# A helical minibinder for MraZ

The target was the transcriptional regulator MraZ from Alphaproteobacteria.

Target sequence: MQLFLSTFQNKIDKKGRVSVPASFRAVLSDQTFQGIVVFRSLTHPAIEGFSMTRMEKLSQDLDQLDAFSQDYEDWTASIFADSHQLPFDSEGRVQLPEIFCNYAGITDVVAFIGRGKSFQLWNPSTFEMYQNQARDRLKNKEHGLRVVT

Starting binder sequence: DKEKLKKLIERVKEWFYAVRKVLREMYQGISEFLLKQLKKAMDSDDDDDDDDDDILYLQLAKMVAKAIYFKVLRKLRKFAMQKIEELEEKMEQ

The predicted pose of the binder on its target:
């Protein structure tokens, strides 16, 4: 299974069109749906992206749950309800709906962040801020790690 | 009879799963059609001659179709849950 790796930045136009990195499109080339599936991150001002193949597998896994359970409701109300298929055009671009751009604060440049089995779309400045905060937390956890270990 | 009530509960669950399957198939057909039209509109959008209206309408149509699908499914799930809870209460009496 190919992985989404590395970080890329591409310009987004006023219509919301942005080129998806070629390496990410290569990961997606195996699936019938040529495009990405996106939803708004539950934890960050960012867009979560993944393959339709993974969405289909998640759907199959959820069908094994009791449809009347809380877990089923939580997953369907959050991820499935907010997820949208964005097809590639002939040039490998997707068109991000305005509501997604507004949610992530994306205006002129999109940072594509590989996360292995998935990826994310960020405002580059916002991503840098969250990266710096994560680094600061790891520095401060030096004493905590000694306690845990 | 508690055994009859247990069978009724299972029939409610089976009804919900059957309805979910039909709703999912209908939504998938609509979604696939709209995706085809959206890709066609995106591929025919030349340069800066902006046919944003077609792409915007198709994206909105897809979002509305999905919202309706999940709204209906949640209402049907809630209805089924209420019937199951009523039958379970009868079994405890």
């Amino acid at each position: 299974m190919q992985l989404f790796l590395s970080t890329f930045q591409n310009k987004i136009d006023k219509k919301g069109r942005v080129s998806v990195p070629a390496s990410f499109r290569a990961v997606l080339s195996d699936q019938t749906f040529q495009g990405i599936v996106v939803f708004r991150s539950l934890t960050h001002p960012a867009i979560e992206g993944f393959s339709m193949t993974r969405m289909e597998k998640l759907s199959q896994d959820l069908d094994q749950l009791d449809a009347f359970s809380q877990d089923y409701e939580d997953w369907t109300a959050s991820i499935f309800a907010d997820s949208h298929q964005l097809p590639f055009d002939s040039e490998g671009r997707v068109q991000l709906p305005e509501i997604f751009c507004n949610y992530a604060g994306i205006t002129d440049v999109v940072a594509f962040i590989g996360r292995g089995k998935s990826f994310q779309l960020w405002n580059p400045s916002t991503f840098e801020m969250y990266q710096n905060q994560a680094r600061d937390r790891l520095k401060n956890k030096e004493h905590g790690l000694r306690v845990v270990t | 009879d508690k055994e009859k009530l247990k069978k009724l509960i299972e029939r409610v669950k089976e009804w919900f799963y059957a309805v979910r399957k039909v709703l999912r198939e209908m939504y998938q057909g609509i979604s696939e059609f709209l995706l085809k039209q959206l890709k066609k509109a995106m591929d025919s959008d030349d340069d800066d001659d902006d046919d944003d209206d077609d792409i915007l309408y198709l994206q909105l149509a897809k979002m509305v179709a999905k919202a309706i699908y999940f709204k209906v499914l949640r209402k049907l799930r809630k209805f089924a849950m209420q019937k199951i809870e009523e039958l379970e209460e009868k079994m405890e009496q």

Every structure and outcome here reflects how a prediction model saw the interface, and none was measured in a laboratory.

## Contacts along both helices

Trial 1 combined Y17F, L35I and M63F and was predicted to destabilize the complex severely. On the binder's first helix, Tyr17 had hydrogen-bonded to the backbone of target Ala67, and Leu35 had rested on target Phe33, Gln85 and Pro87. On the second, Met63 had lain against target His84 and Pro97. The variant could not be placed reliably, so the responsible mutation was unclear.

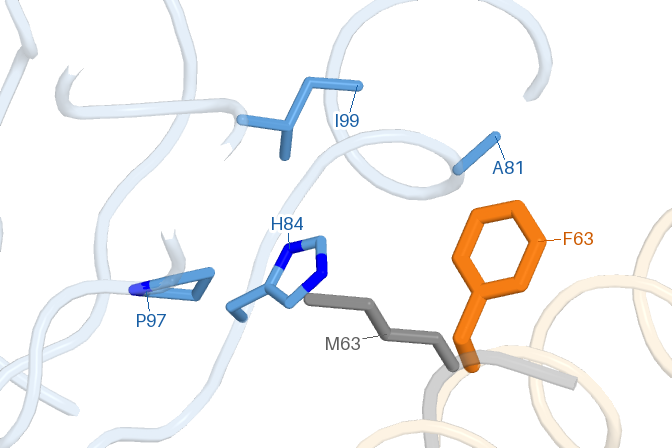
M63F near target Ala81, His84, Pro97 and Ile99, with the old side chain gray, the new one orange and target residues blue. These views use one predicted model apiece and draw its polar contacts as dashes; some don't hold up in repeat predictions, and the text doesn't count them.

Trial 2 made D52E, Q59T and I84Y, with essentially no predicted effect. Binder Glu52 added a salt bridge to target Lys15 while binder Asp45 lost its own. Thr59 exchanged a hydrogen bond to the backbone of target Gln95 for packing against target Pro97, and Tyr84 still met target Phe68. Gains and losses may have cancelled, and the starting design remained the running best.

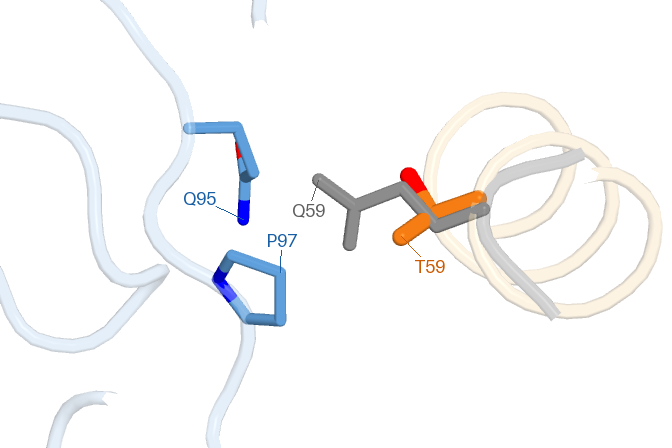
Q59T beside target Gln95 and Pro97.

In trial 3, K13Q, Y17R and R24K were expected to hurt. Gln13 kept the contact with target Phe68, and Lys24 preserved the salt bridge to target Asp63 while adding a hydrogen bond to target Ser59. Arg17, however, gave up both the packing and the hydrogen bond at target Ala67, the most visible loss but not a proven cause.

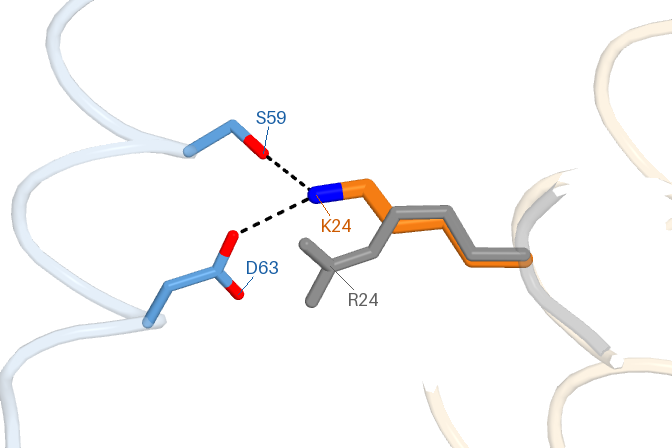
R24K with target Ser59 and Asp63.

## Around target His84

Trial 4, with Y17L, D45P and M63F, was about neutral in the calculation and was not kept. Leu17 only grazed target Ala67, and Pro45 removed the binder loop's salt bridges to target Lys15 and Arg17. Phe63 kept methionine's partners and also reached target Ile99, perhaps compensating. Its tolerance here suggested that M63F alone did not explain trial 1.

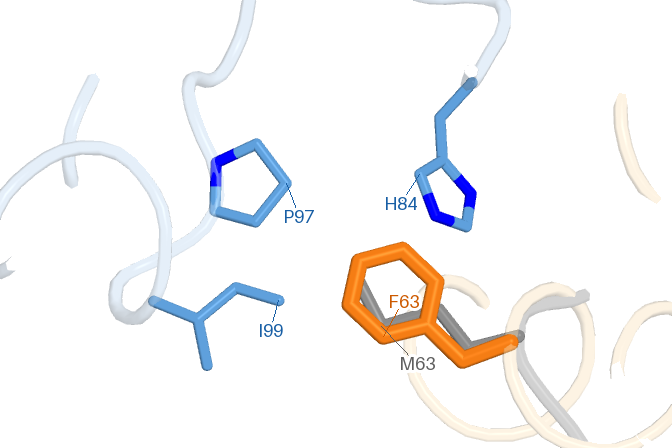
M63F against target His84, Pro97 and Ile99.

Trial 5 introduced E32N, D45P and K66D and left predicted binding much the same, so the running best stood. Binder position 32 had no stable partner before or after. Lys66 had hydrogen-bonded to target Phe80 and Ser83, whereas Asp66 bonded to target His84. The loop's salt bridges again vanished without a net penalty, suggesting that they contributed little, as is common for ion pairs exposed to water.

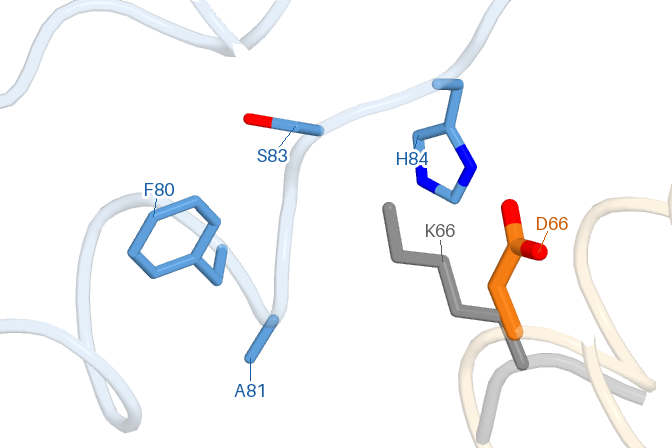
K66D among target Phe80, Ala81, Ser83 and His84.

## The target strand through Gln85 and Pro87

In trial 6, K39I, D43N and V64G were predicted to stabilize the complex. Lys39 had hydrogen-bonded to the backbone of target Phe88; Ile39 instead leaned on target Pro87, whose nonpolar ring suits a branched hydrocarbon. Asn43 kept the bond to the backbone of target Ser90 and also touched target Asp89, plausibly because a repelling negative charge was gone. Position 64 made no lasting target contact, and binder Lys62 gained a hydrogen bond to target Gln85. No single mutation could be credited, and all three were carried into the new running best.

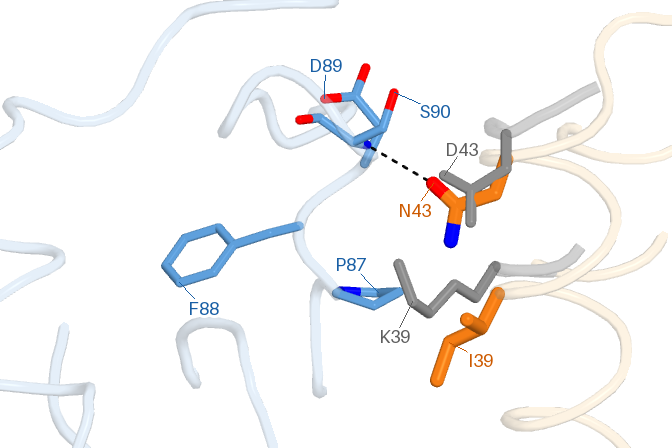
D43N and K39I alongside target Pro87, Phe88, Asp89 and Ser90.

Trial 7 added Q59M, K62P and K66H, which the calculation strongly disfavored, leaving no dependable binding arrangement. The original side chains had hydrogen-bonded to target Gln95, Gln85, Phe80 and Ser83. Proline lacks the backbone amide hydrogen that a helix needs, so it may also have distorted the binder's second helix.

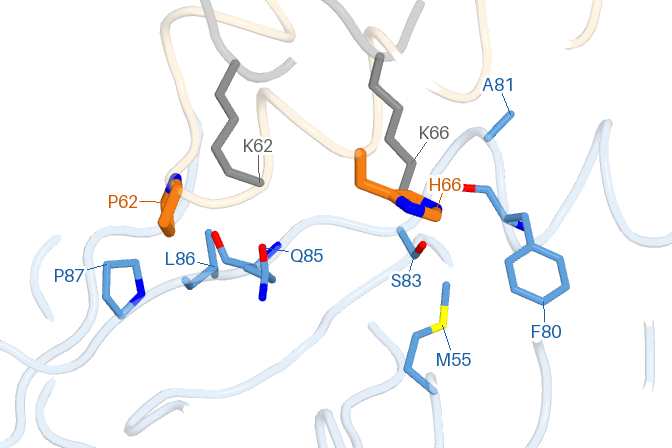
K66H and K62P, overlaid on the earlier design's pose, near target Phe80, Ser83 and Gln85.

## The surfaces at target Phe80 and Phe68

Y17F, I55L and F70D, in trial 8, were predicted to diminish binding sharply. Binder Phe70 had covered target Phe80 and Ala81, whereas Ile55 had only brushed target Gln95. No trustworthy pose emerged, but a carboxylate on that nonpolar patch would probably be costly. Y17F, shared with trial 1, also removed the hydroxyl available to bond with target Ala67.

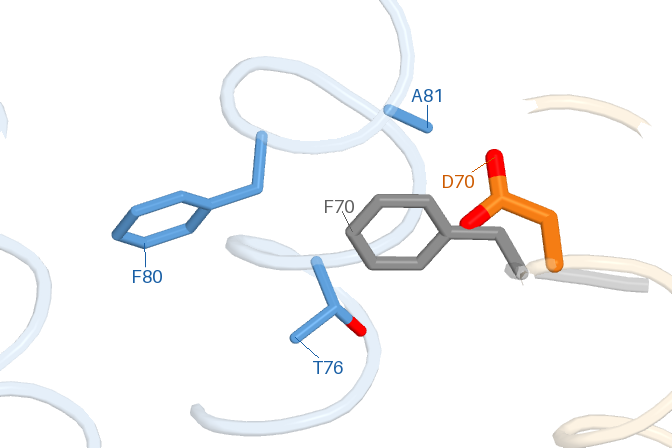
F70D, overlaid on the earlier design's pose, near target Thr76, Phe80 and Ala81.

Trial 9 brought F70Y, A80K and I84V and was expected to hurt greatly. It added a hydroxyl to the ring facing target Phe80, and put a long charged side chain and a shortened one where binder Ala80 and Ile84 had met target Phe68. Either patch may have been disrupted, though the variant's position was too uncertain to tell.

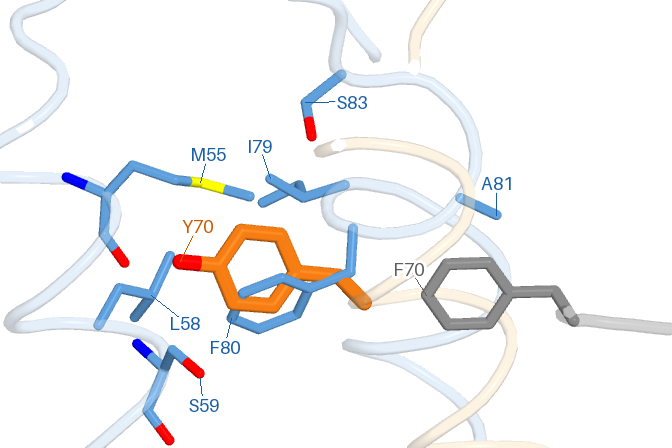
F70Y, overlaid on the earlier design's pose, with target Met55, Leu58, Ile79, Phe80 and Ala81.

## Target Asp63 and the adjoining loop

The calculation disfavored trial 10's set of K13V, R24Y and K62A.

Val13 still touched target Phe68, but Tyr24 lost the salt bridge to target Asp63 and Ala62 lost the hydrogen bond to target Gln85. These polar losses were the likelier explanation, since tyrosine offers no positive charge and alanine's side chain cannot donate a hydrogen bond.

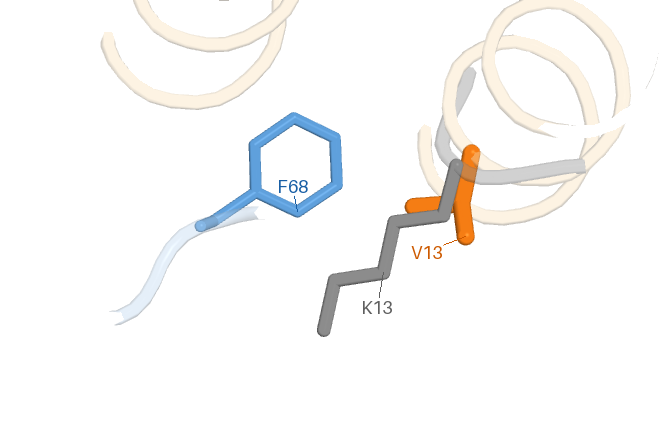
K13V next to target Phe68.

Trial 11 combined F16L, R20I and the reversion I39K, and the predicted destabilization was large. In the running best, Phe16 had lain against target Ala67 and Phe68, Arg20 had hydrogen-bonded to target Tyr72, and Ile39 had met target Pro87. With both regions altered and no credible pose, the damage could not be apportioned.

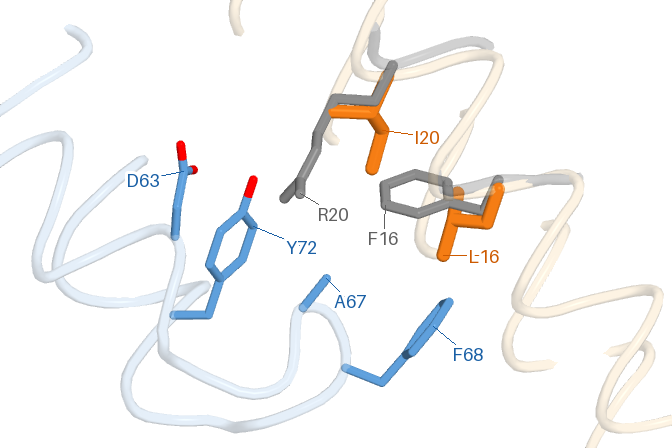
R20I and F16L, overlaid on the earlier design's pose, near target Asp63, Ala67, Phe68 and Tyr72.

In trial 12, R24V, M42Y and R77K were predicted to diminish binding greatly. Val24 had no steady contact with target Asp63. Arg77 had hydrogen-bonded to the backbone of target Ala67, Phe68 and Ser69; Lys77 kept the salt bridge to target Glu73 but, of those backbone bonds, only the one to Ala67. Arginine's broad guanidinium group probably suited this loop better. Tyr42 gained a bond to the backbone of target Gln95, while neighboring binder Asn43 lost its hold on target Asp89 and Ser90.

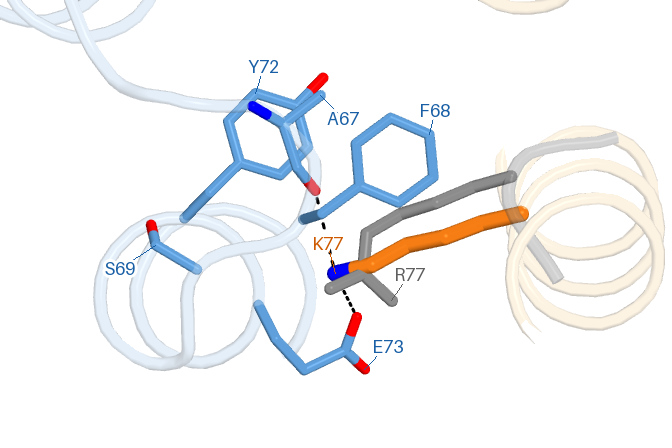
R77K with target Ala67, Phe68, Ser69, Tyr72 and Glu73.

## The binder's second helix, from Asp48 to Met81

Trial 13, comprising Y17L, D48N and M63N, was expected to hurt. Leu17 again only skimmed target Ala67, and Asn48 scarcely reached target Lys15. Asn63 hydrogen-bonded to target His84 but surrendered methionine's packing against that residue and target Pro97. Because Y17L had been tolerated alongside Phe63 in trial 4, the result hinted that position 63 needed nonpolar bulk.

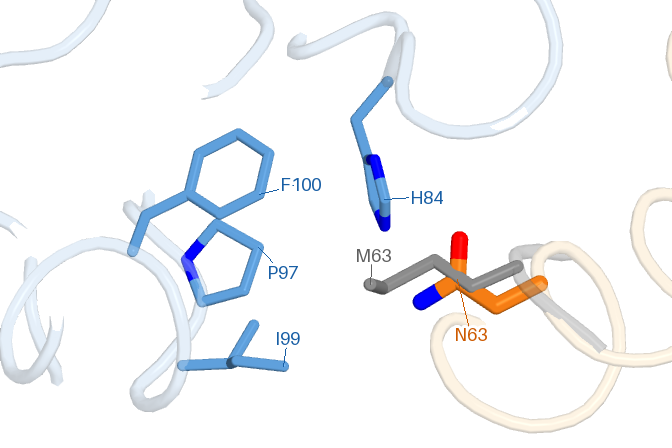
M63N near target His84, Pro97, Ile99 and Phe100.

Trial 14 made S31T, D48W and A80F and was disfavored by the calculation. Thr31 remained at the fringe of target Gln85, Trp48 found no stable partner, and binder Phe80 touched target Phe68 as alanine had. Binder Lys62 lost its bond to target Gln85, but otherwise the contacts did little to explain the decline.

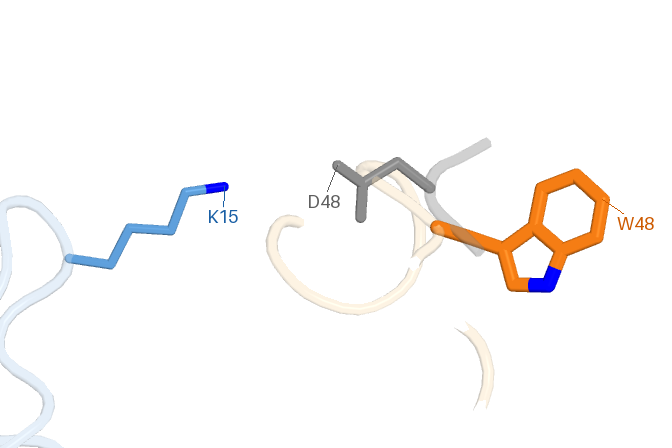
D48W shown with target Lys15.

F16M, R24V and I55K, in trial 15, were predicted to destabilize the complex drastically. They removed an aromatic ring from target Ala67 and Phe68, withdrew the charge paired with target Asp63, and introduced a charge near target Gln95. The binder's placement became unreliable, so any of these could have contributed.

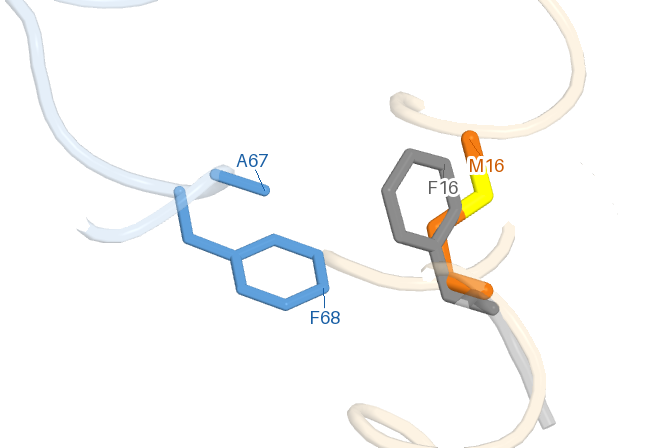
F16M, overlaid on the earlier design's pose, beside target Ala67 and Phe68.

Trial 16 introduced A61M, K66Q and M81I and was predicted to boost binding. Gln66 hydrogen-bonded to the backbone of target Phe80 and Ser83, as lysine had, and also to that of target Ala81. An amide can both donate and accept hydrogen bonds, which may have suited this stretch. Ile81 maintained the packing against target Phe68, and Met61 made no steady target contact. All three were kept, although their separate contributions were unresolved.

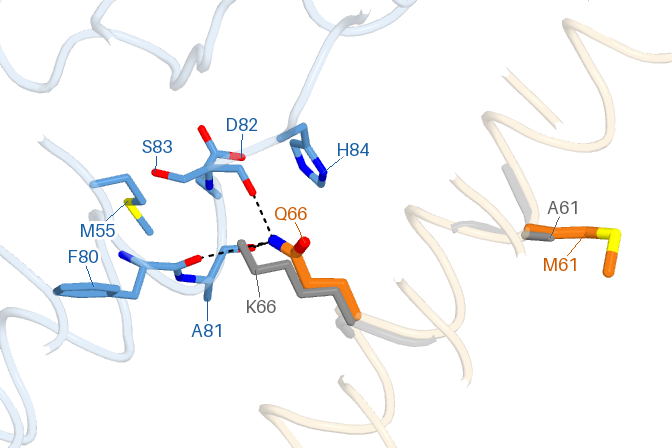
K66Q and A61M with target Met55, Phe80, Ala81, Ser83 and His84.

## The whole interface

The best design overall carried K39I, D43N, A61M, V64G, K66Q and M81I. The calculation favored it strongly over the start and modelled its interface with confidence.

Final binder sequence: DKEKLKKLIERVKEWFYAVRKVLREMYQGISEFLLKQLIKAMNSDDDDDDDDDDILYLQLMKMGAQAIYFKVLRKLRKFAIQKIEELEEKMEQ

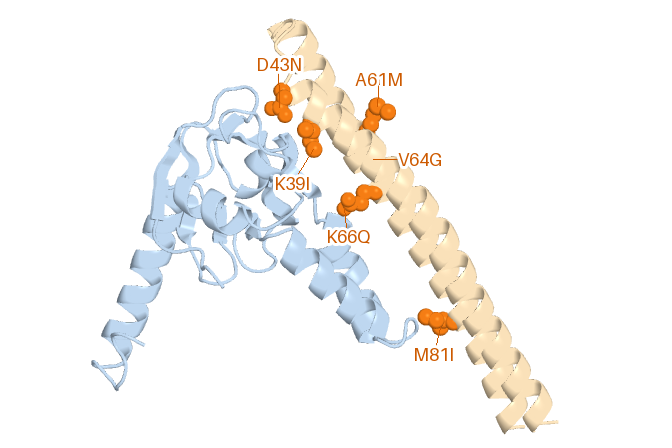
The final complex, with the target pale blue, the binder pale orange and side chains that differ from the start as orange spheres.

The predictions favored nonpolar cover on several target patches: binder Phe16, Tyr17, Ala80, Ile81 and Ile84 around target Phe68; binder Phe70 on target Phe80 and Ala81; a large hydrophobic residue at binder position 63 against target His84 and Pro97; and binder Leu35, Leu38, Ile39 and Met42 around target Pro87. They also favored binder Arg24 opposite target Asp63, binder Arg77 spanning target Glu73 and the nearby loop backbone, and neutral amides at binder positions 43 and 66 bonding to the target's backbone. Salt bridges from binder Asp45 appeared dispensable.

Because mutations always came in groups, the cautions are inferences. The predictions argued against replacing binder Phe16, Arg24 or Phe70, making position 63 polar, enlarging binder Ala80, shortening Arg77 to lysine, or putting proline inside the second helix.